The target was a bacterial UPF0033 domain-containing protein.

Target sequence: MTIPIHIHKLDTRGFLCPIPIIKLKKLVDGLDIEDGGKQIIKLYSDDPVSDVDVRAWCLDNGQELGGLEKKGKDFIFKIIVRI

Starting minibinder sequence: SVIKRVEDYIKKNYPDENILVFLFGKRTLAFSIRKGGDQYAVHFLFDGRPVVRFIFYKPNKILREGEIEYKNLSDEELYKKMVDIVKEIIKEVQ

In silico complex, binder last:
């Protein structure tokens, strides 16, 4: 039995809050989950408050923050979507 | 809630598409301002203490930050203080 895995890249570098979160919400709201597939979002942000904002958004919306990588000013979040 | 009232205030009084506001549940209110080629952001955070922390910034520069201690404030008093900050910042940018 194989569960499909869908990986979405969302690059929000160059934008300040709340724009990265608005874009994240829009992506999640538009996901097609009818196949029961696992949805993973790789979110790129260079907004210094994104660590706070992404964590808050995930908590408030029941999503899992599966990882965070920092490369200079860039954040790369791994978000595991629970719909 | 006070945070929702402030969000509603911003949406009603600054409907310009250059100002985007977003409320993260009950803890975080943020808005961005686009003026000319510049981008600004304001971030309010309720972090669990009886304090609202805020930061007003642009890329690579904090312009102002502070706290509102609200342990002894009514909801209306807190609302007015937050709205005053919003008005000051928007006026400063414009």
């Amino acid at each position: 039995m194989t569960i499909p895995i869908h990986i979405h890249k969302l690059d929000t570098r160059g934008f300040l809050c709340p724009i990265p979160i608005i874009k994240l919400k829009k992506l999640v709201d538009g996901l097609d989950i009818e196949d029961g597939g696992k949805q993973i979002i790789k979110l790129y942000s260079d907004d210094p408050v994104s660590d706070v904002d992404v964590r808050a958004w995930c908590l408030d919306n029941g999503q899992e923050l599966g990882g965070l990588e920092k490369k200079g000013k860039d954040f790369i979040f791994k978000i595991i979507v629970r719909i | 809630s006070v945070i929702k009232r402030v969000e509603d205030y911003i949406k009603k009084n600054y409907p310009d598409e250059n100002i985007l506001v977003f409320l993260f549940g009950k803890r975080t209110l943020a808005f961005s301002i686009r003026k000319g080629g510049d981008q600004y952001a304001v971030h309010f955070l309720f972090d669990g203490r009886p304090v609202v922390r805020f930061i007003f910034y642009k890329p690579n520069k904090i312009l102002r930050e502070g706290e509102i201690e609200y342990k002894n404030l009514s909801d209306e008093e807190l609302y007015k203080k937050m709205v005053d900050i919003v008005k000051e910042i928007i006026k400063e940018v414009q």

All structures and binding outcomes described here were computed, and none was measured experimentally.

## Design 1: position 28

Bearing isoleucine in place of Thr28, the binder was predicted to bind the target more strongly. The threonine, in the second strand, had grazed target Asp53 and Ala56, and the isoleucine also reached Val52. Isoleucine retains the strand-favoring branched shape while replacing a hydroxyl with hydrocarbon, which may have suited the small nonpolar side chains on this target helix. This design became the running best.

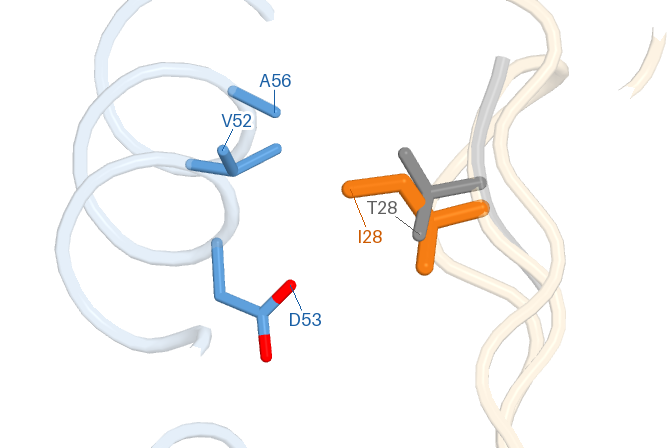
Isoleucine in place of binder Thr28 near target Val52, Asp53 and Ala56, with the old side chain gray, the new one orange and target residues blue. In every panel, a dashed line is a polar contact in that particular model; the text follows the consensus of the predictions, so the two can differ.

## Design 2: positions 9 and 45

In this binder, phenylalanine in place of Tyr9 together with aspartate in place of Leu45 boosted predicted binding. Position 9, in the first helix, made no lasting target contact in either form. Leu45, in the third strand, had rested against target Val52, which the aspartate only brushed. The backbone of binder Gly25 gained a hydrogen bond to target Asp60. Neither substitution could be credited separately, and both were carried forward.

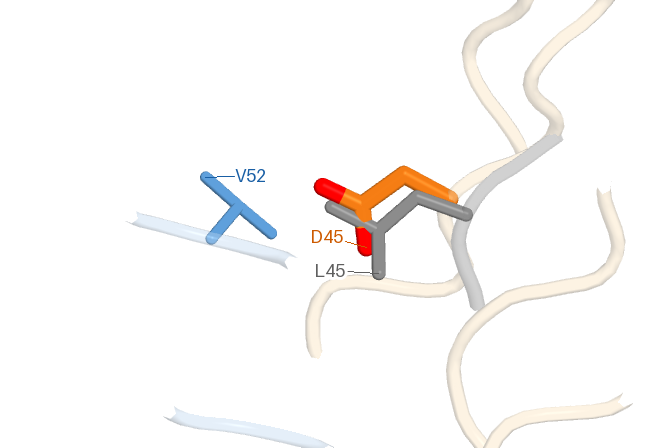
Aspartate in place of binder Leu45, with target Val52.

## Design 3: position 59

Taken on its own, asparagine in place of Pro59 appeared to disfavor binding in the prediction. The proline ring, in a binder loop, had lain against target Leu16, whereas asparagine only skimmed Leu16 and Pro48. A flexible, polar residue was probably a poorer partner for the leucine. Pro59 was retained.

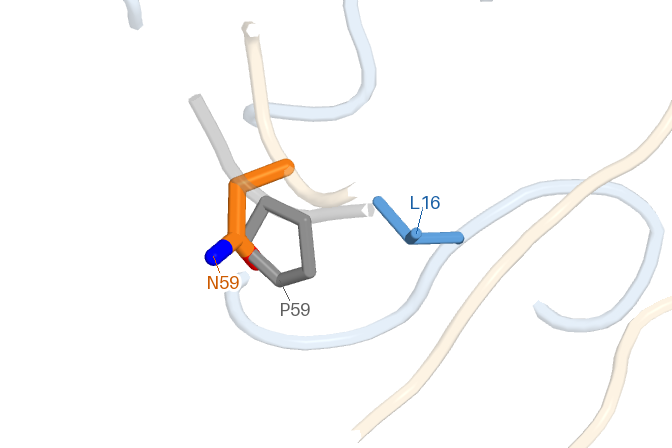
Asparagine in place of binder Pro59, with target Leu16.

## Design 4: position 27

With glutamate in place of Arg27, predicted binding was up relative to the running best. This second-strand arginine had formed a salt bridge with target Asp60 in the starting design, but by now only grazed Val52. The glutamate had no persistent target contact. Binder Tyr57 gained contact with target Cys17, while binder Phe24 lost Cys17 and Pro18, and Gly25 lost its hydrogen bond. These shifts did not explain the improvement. Glu27 was carried forward.

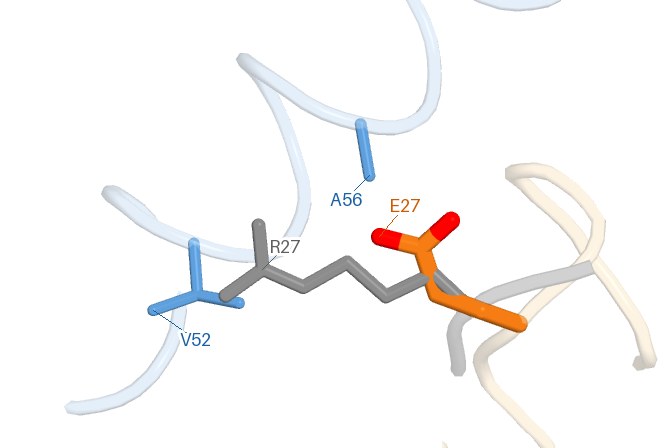
Glutamate in place of binder Arg27, with target Val52 and Ala56.

## Design 5: positions 26 and 57

Once the binder acquired isoleucine in place of Lys26 and leucine in place of Tyr57, the complex was predicted to be far less stable. The loop lysine had formed a salt bridge with target Asp60, which isoleucine could not replace. Tyr57, in the fourth strand, had covered target Leu16, Cys17, Pro48 and Val49 and hydrogen-bonded to Asp47, while leucine kept only Leu16 and Pro48. Either loss could have mattered, and the pair was discarded.

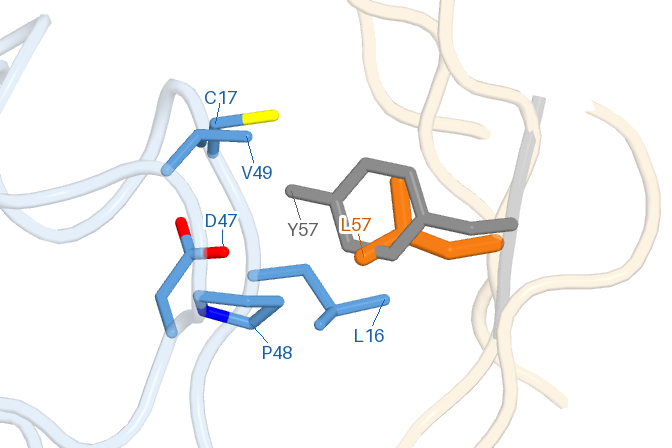
Leucine in place of binder Tyr57, with target Leu16, Cys17, Asp47, Pro48 and Val49.

## Design 6: position 28

Bearing asparagine in place of Ile28, the binder was predicted to bind much less strongly. Both residues lightly touched target Val52, Asp53 and Ala56, so the contacts did not distinguish them. Together with design 1, the result suggested a preference for a nonpolar, branched side chain, possibly also because it supports the binder's strand. Ile28 stayed.

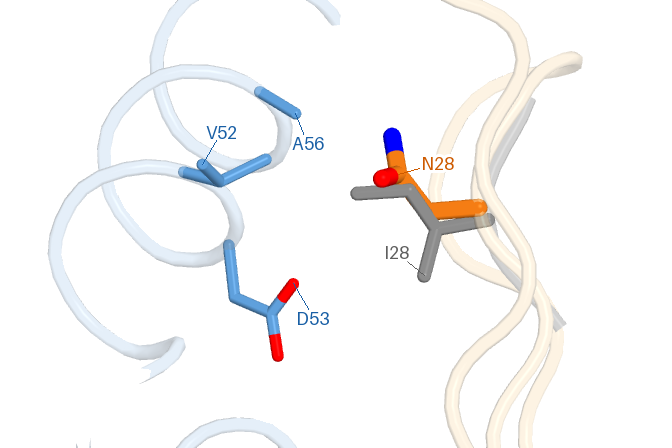
Asparagine in place of binder Ile28, with target Val52, Asp53 and Ala56.

## Design 7: positions 25, 43 and 73

In this binder, proline in place of Gly25, isoleucine in place of His43 and proline in place of Leu73 sharply reduced predicted binding. No reliable bound arrangement emerged. Previously, His43 in the third strand had lain against target Cys17 and Val49 and hydrogen-bonded to Asp53, a bond that an isoleucine side chain cannot make. Gly25 had been at the fringe of the interface and Leu73 outside it, though proline could have strained either loop. The causes were inseparable, and none of the substitutions was kept.

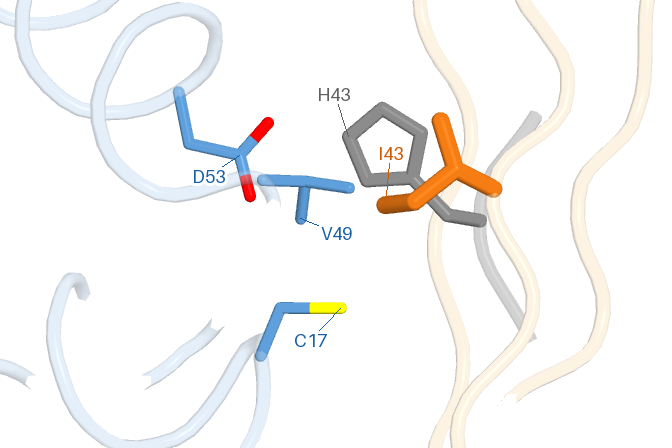
Isoleucine in place of binder His43, with target Cys17, Val49 and Asp53.

## Design 8: position 43

Taken on its own, methionine in place of His43 appeared to disfavor binding heavily, and the prediction again gave no dependable placement of the binder. Methionine offers nonpolar surface but neither a rigid ring nor a side-chain hydrogen-bond donor for target Asp53. Losing the histidine was thus enough to upset the modelled complex, and His43 was retained.

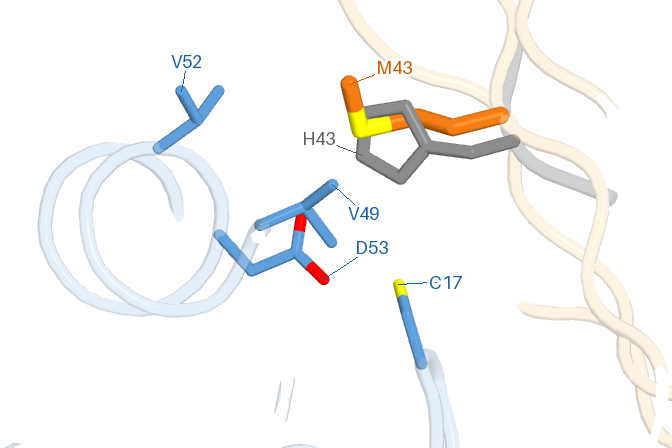
Methionine in place of binder His43, with target Cys17, Val49, Val52 and Asp53.

## Design 9: position 22

With lysine in place of Phe22, predicted binding was down relative to the running best. The first-strand phenylalanine had spanned target Pro18, Ile21, Ile22 and Lys25, whereas lysine reached only Pro18 and Ile22. A positive charge was probably ill suited to this largely hydrophobic patch with a lysine at its edge. The substitution was dropped.

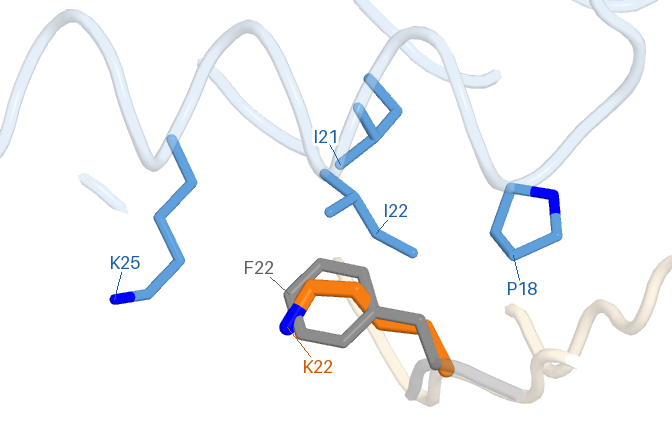
Lysine in place of binder Phe22, with target Pro18, Ile21, Ile22 and Lys25.

## Design 10: position 20

When the binder acquired methionine in place of Leu20, the complex was predicted to be about as stable as before. Both side chains leaned from the first strand onto target Ile19, suggesting that this contact tolerated different nonpolar shapes. The running best was unchanged.

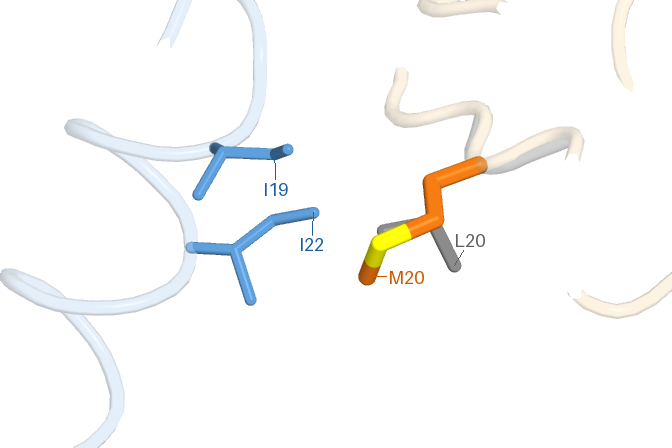
Methionine in place of binder Leu20, with target Ile19 and Ile22.

## Design 11: positions 20, 22 and 55

Bearing isoleucine in place of Leu20, leucine in place of Phe22 and leucine in place of Ile55, the binder was predicted to bind more strongly. Ile20 preserved the contact with target Ile19. Leu22 kept target Pro18 and Ile21 but gave up Ile22 and Lys25, and Leu55, in the fourth strand, newly brushed target Val49. A better hydrophobic fit was plausible, although no single substitution could be credited. All three entered the running best.

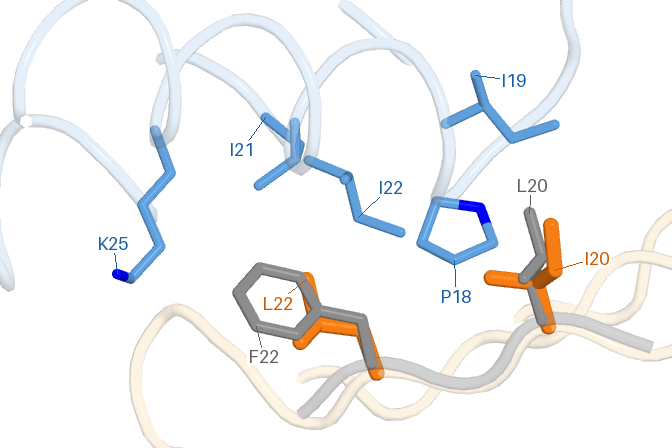
Leucine in place of binder Phe22 and isoleucine in place of Leu20, with target Pro18, Ile19, Ile21, Ile22 and Lys25.

## Design 12: position 30

In this binder, isoleucine in place of Ala30 greatly reduced predicted binding. Both residues, in the second strand, met target Cys17 and Pro18. However, binder Phe24 gained contact with target Ala56 and Trp57, while binder Lys26 lost target Asp60 and binder Gln39 lost target Phe15. The added bulk may have pushed a closely fitted interface out of position. Ala30 was kept.

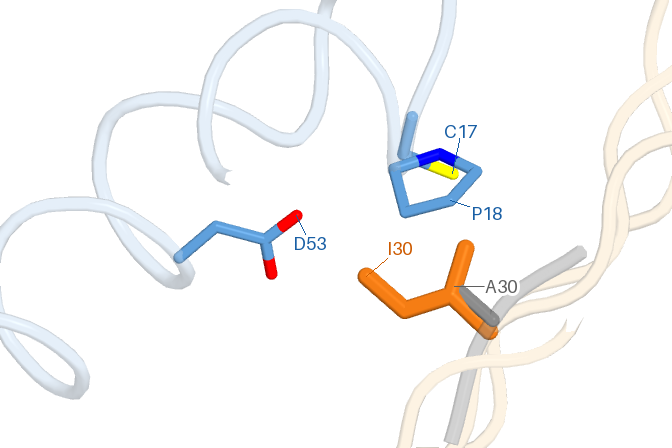
Isoleucine in place of binder Ala30, with target Cys17, Pro18 and Asp53.

## Design 13: position 55

Taken on its own, proline in place of Leu55 appeared roughly neutral for predicted binding. The light touch on target Val49 disappeared, as did the salt bridge from binder Lys26 to target Asp60 and the contact of binder Gln39 with target Phe15. These interactions therefore seemed dispensable. The running best kept Leu55.

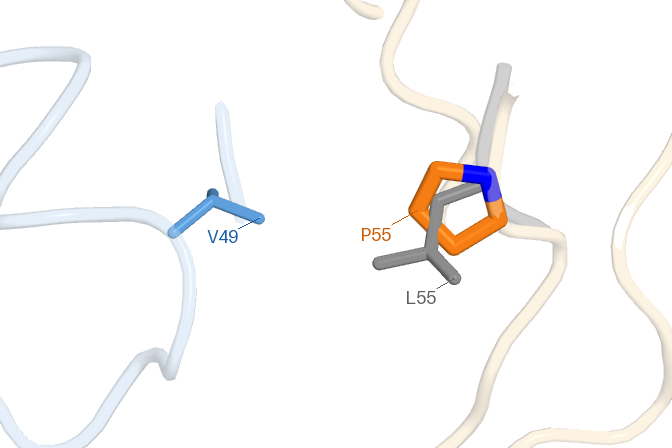
Proline in place of binder Leu55, with target Val49.

## Design 14: position 41

With isoleucine in place of Ala41, predicted binding was far down relative to the running best. The third-strand alanine had sat against target Leu16, and isoleucine added Cys17. Elsewhere, binder Asp45 gained target Val52, but binder Ile20, Leu22 and Lys26 lost their packing with target Ile19, Ile21 and Asp60, respectively. As at position 30, a larger side chain probably wedged the surfaces apart. Ala41 stayed.

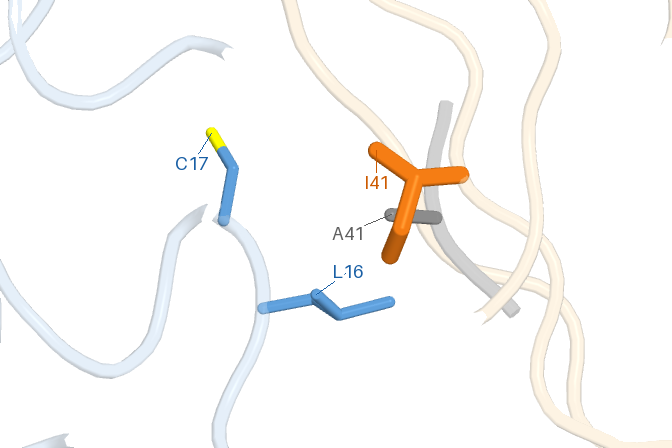
Isoleucine in place of binder Ala41, with target Leu16 and Cys17.

## Design 15: position 57

Once the binder acquired glutamate in place of Tyr57, the complex was predicted to be much less stable. Glutamate still met target Leu16, but lost Pro48 and Val49 and put a negative charge beside Asp47, the tyrosine's hydrogen-bond partner. The Lys26 salt bridge also disappeared. Charge repulsion and the missing ring were likely causes, the latter consistent with design 5. Tyr57 was retained.

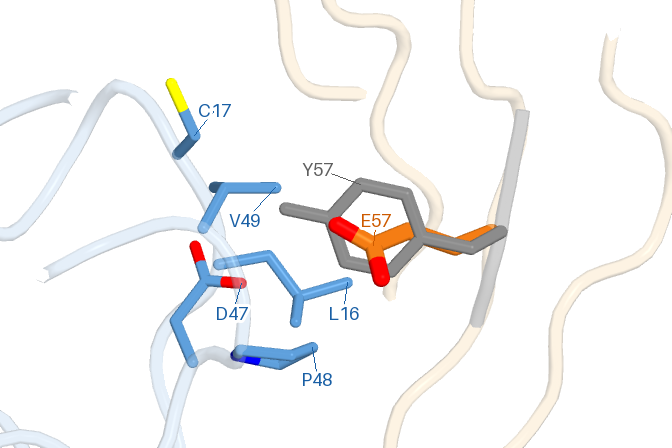
Glutamate in place of binder Tyr57, with target Leu16, Cys17, Asp47, Pro48 and Val49.

## Design 16: position 43

Bearing asparagine in place of His43, the binder was predicted to bind far less strongly. Asparagine preserved the hydrogen bond to target Asp53 and the contact with Cys17, but no longer lay against Val49. The hydrogen bond alone was apparently insufficient without the ring's surface. The substitution was not kept.

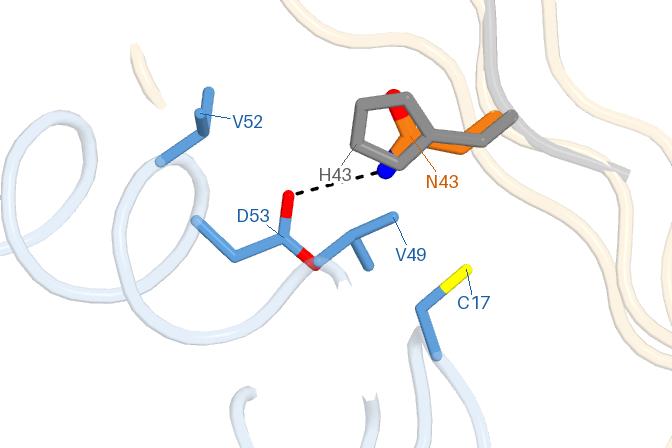
Asparagine in place of binder His43, with target Cys17, Val49, Val52 and Asp53.

## Design 17: positions 24 and 28

In this binder, leucine in place of Phe24 and asparagine in place of Ile28 markedly reduced predicted binding. Leu24, in the first strand, kept the phenylalanine's contacts with target Ile21 and Asp53, and Asn28 formed a new hydrogen bond to Asp53. Binder Lys26 lost target Asp60, and binder Gln39 lost target Phe15. Because Asn28 alone had been very unfavorable in design 6, the effect of Leu24 remained unknown. Both were discarded.

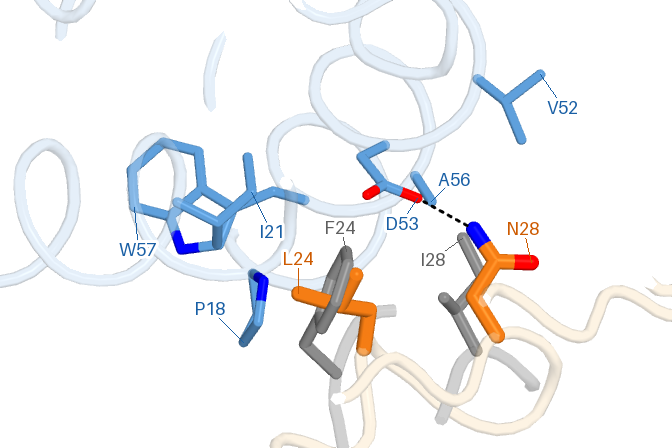
Leucine in place of binder Phe24 and asparagine in place of Ile28, with target Pro18, Ile21, Val52, Asp53, Ala56 and Trp57.

## Design 18: position 43

Taken on its own, tyrosine in place of His43 appeared to disfavor predicted binding strongly. Tyrosine reproduced the contacts with target Cys17 and Val49 and the hydrogen bond to Asp53. Binder Lys26 lost target Asp60, but that had been tolerated in design 13, so the contacts left the result unexplained. The longer side chain may have fitted poorly in a site suited to histidine's size. His43 remained.

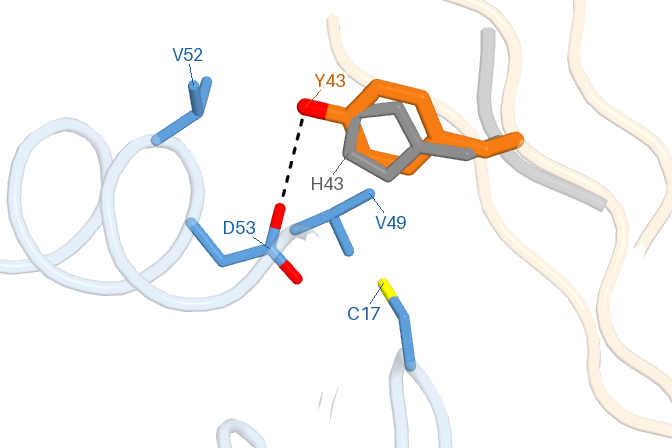
Tyrosine in place of binder His43, with target Cys17, Val49, Val52 and Asp53.

## Design 19: positions 25, 43 and 55

With tyrosine in place of Gly25, methionine in place of His43 and valine in place of Leu55, predicted binding was far down relative to the running best. Tyr25 settled against target Ala56, Leu59 and Asp60, Val55 still grazed target Val49, and the Lys26 salt bridge was lost. Met43 kept target Val49 but lost Cys17 and the hydrogen bond to Asp53. Given design 8, methionine could have accounted for the decline. None of the three was kept.

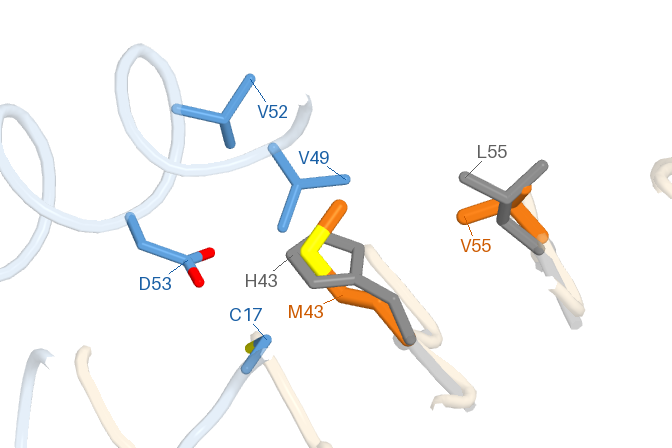
Methionine in place of binder His43 and valine in place of Leu55, with target Cys17, Val49, Val52 and Asp53.

## The overall best design

Design 11 was the best overall, with a confidently modelled interface and far stronger predicted binding than the starting binder. It carried the substituted residues Phe9, Ile20, Leu22, Glu27, Ile28, Asp45 and Leu55.

Final sequence: SVIKRVEDFIKKNYPDENIIVLLFGKEILAFSIRKGGDQYAVHFDFDGRPVVRFLFYKPNKILREGEIEYKNLSDEELYKKMVDIVKEIIKEVQ

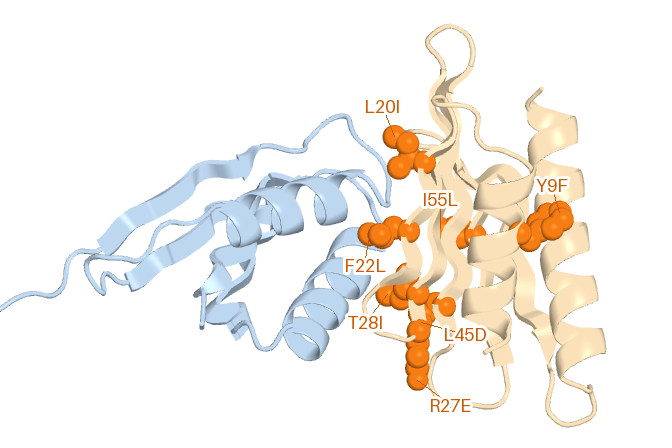
The final complex, with the target pale blue, the binder pale orange and side chains differing from the start shown as orange spheres.

## What the predictions favored

The predictions favored a binder sheet fitted closely over the target's Gly14 to Pro18 loop and neighboring helices. Binder position 43 needed histidine, whose compact ring met target Cys17 and Val49 while bonding to Asp53. Position 57 favored tyrosine, covering target Leu16, Pro48 and Val49 and bonding to Asp47. Positions 30 and 41 favored small alanines against the target loop, with Pro59 beside target Leu16. Binder Gln39 hydrogen-bonded to that loop's backbone, but was never varied.

Nonpolar side chains at binder positions 20, 22 and 24 covered target Ile19, Pro18 and Ile21, with some latitude in shape at 20 and 22. Isoleucine was preferred at 28, whereas position 55 and the salt bridge from binder Lys26 to target Asp60 seemed less important. The changes to avoid, according to the predictions, were replacing His43, adding bulk at 30 or 41, placing negative charge at 57 or positive charge at 22, and putting asparagine at 28 or 59.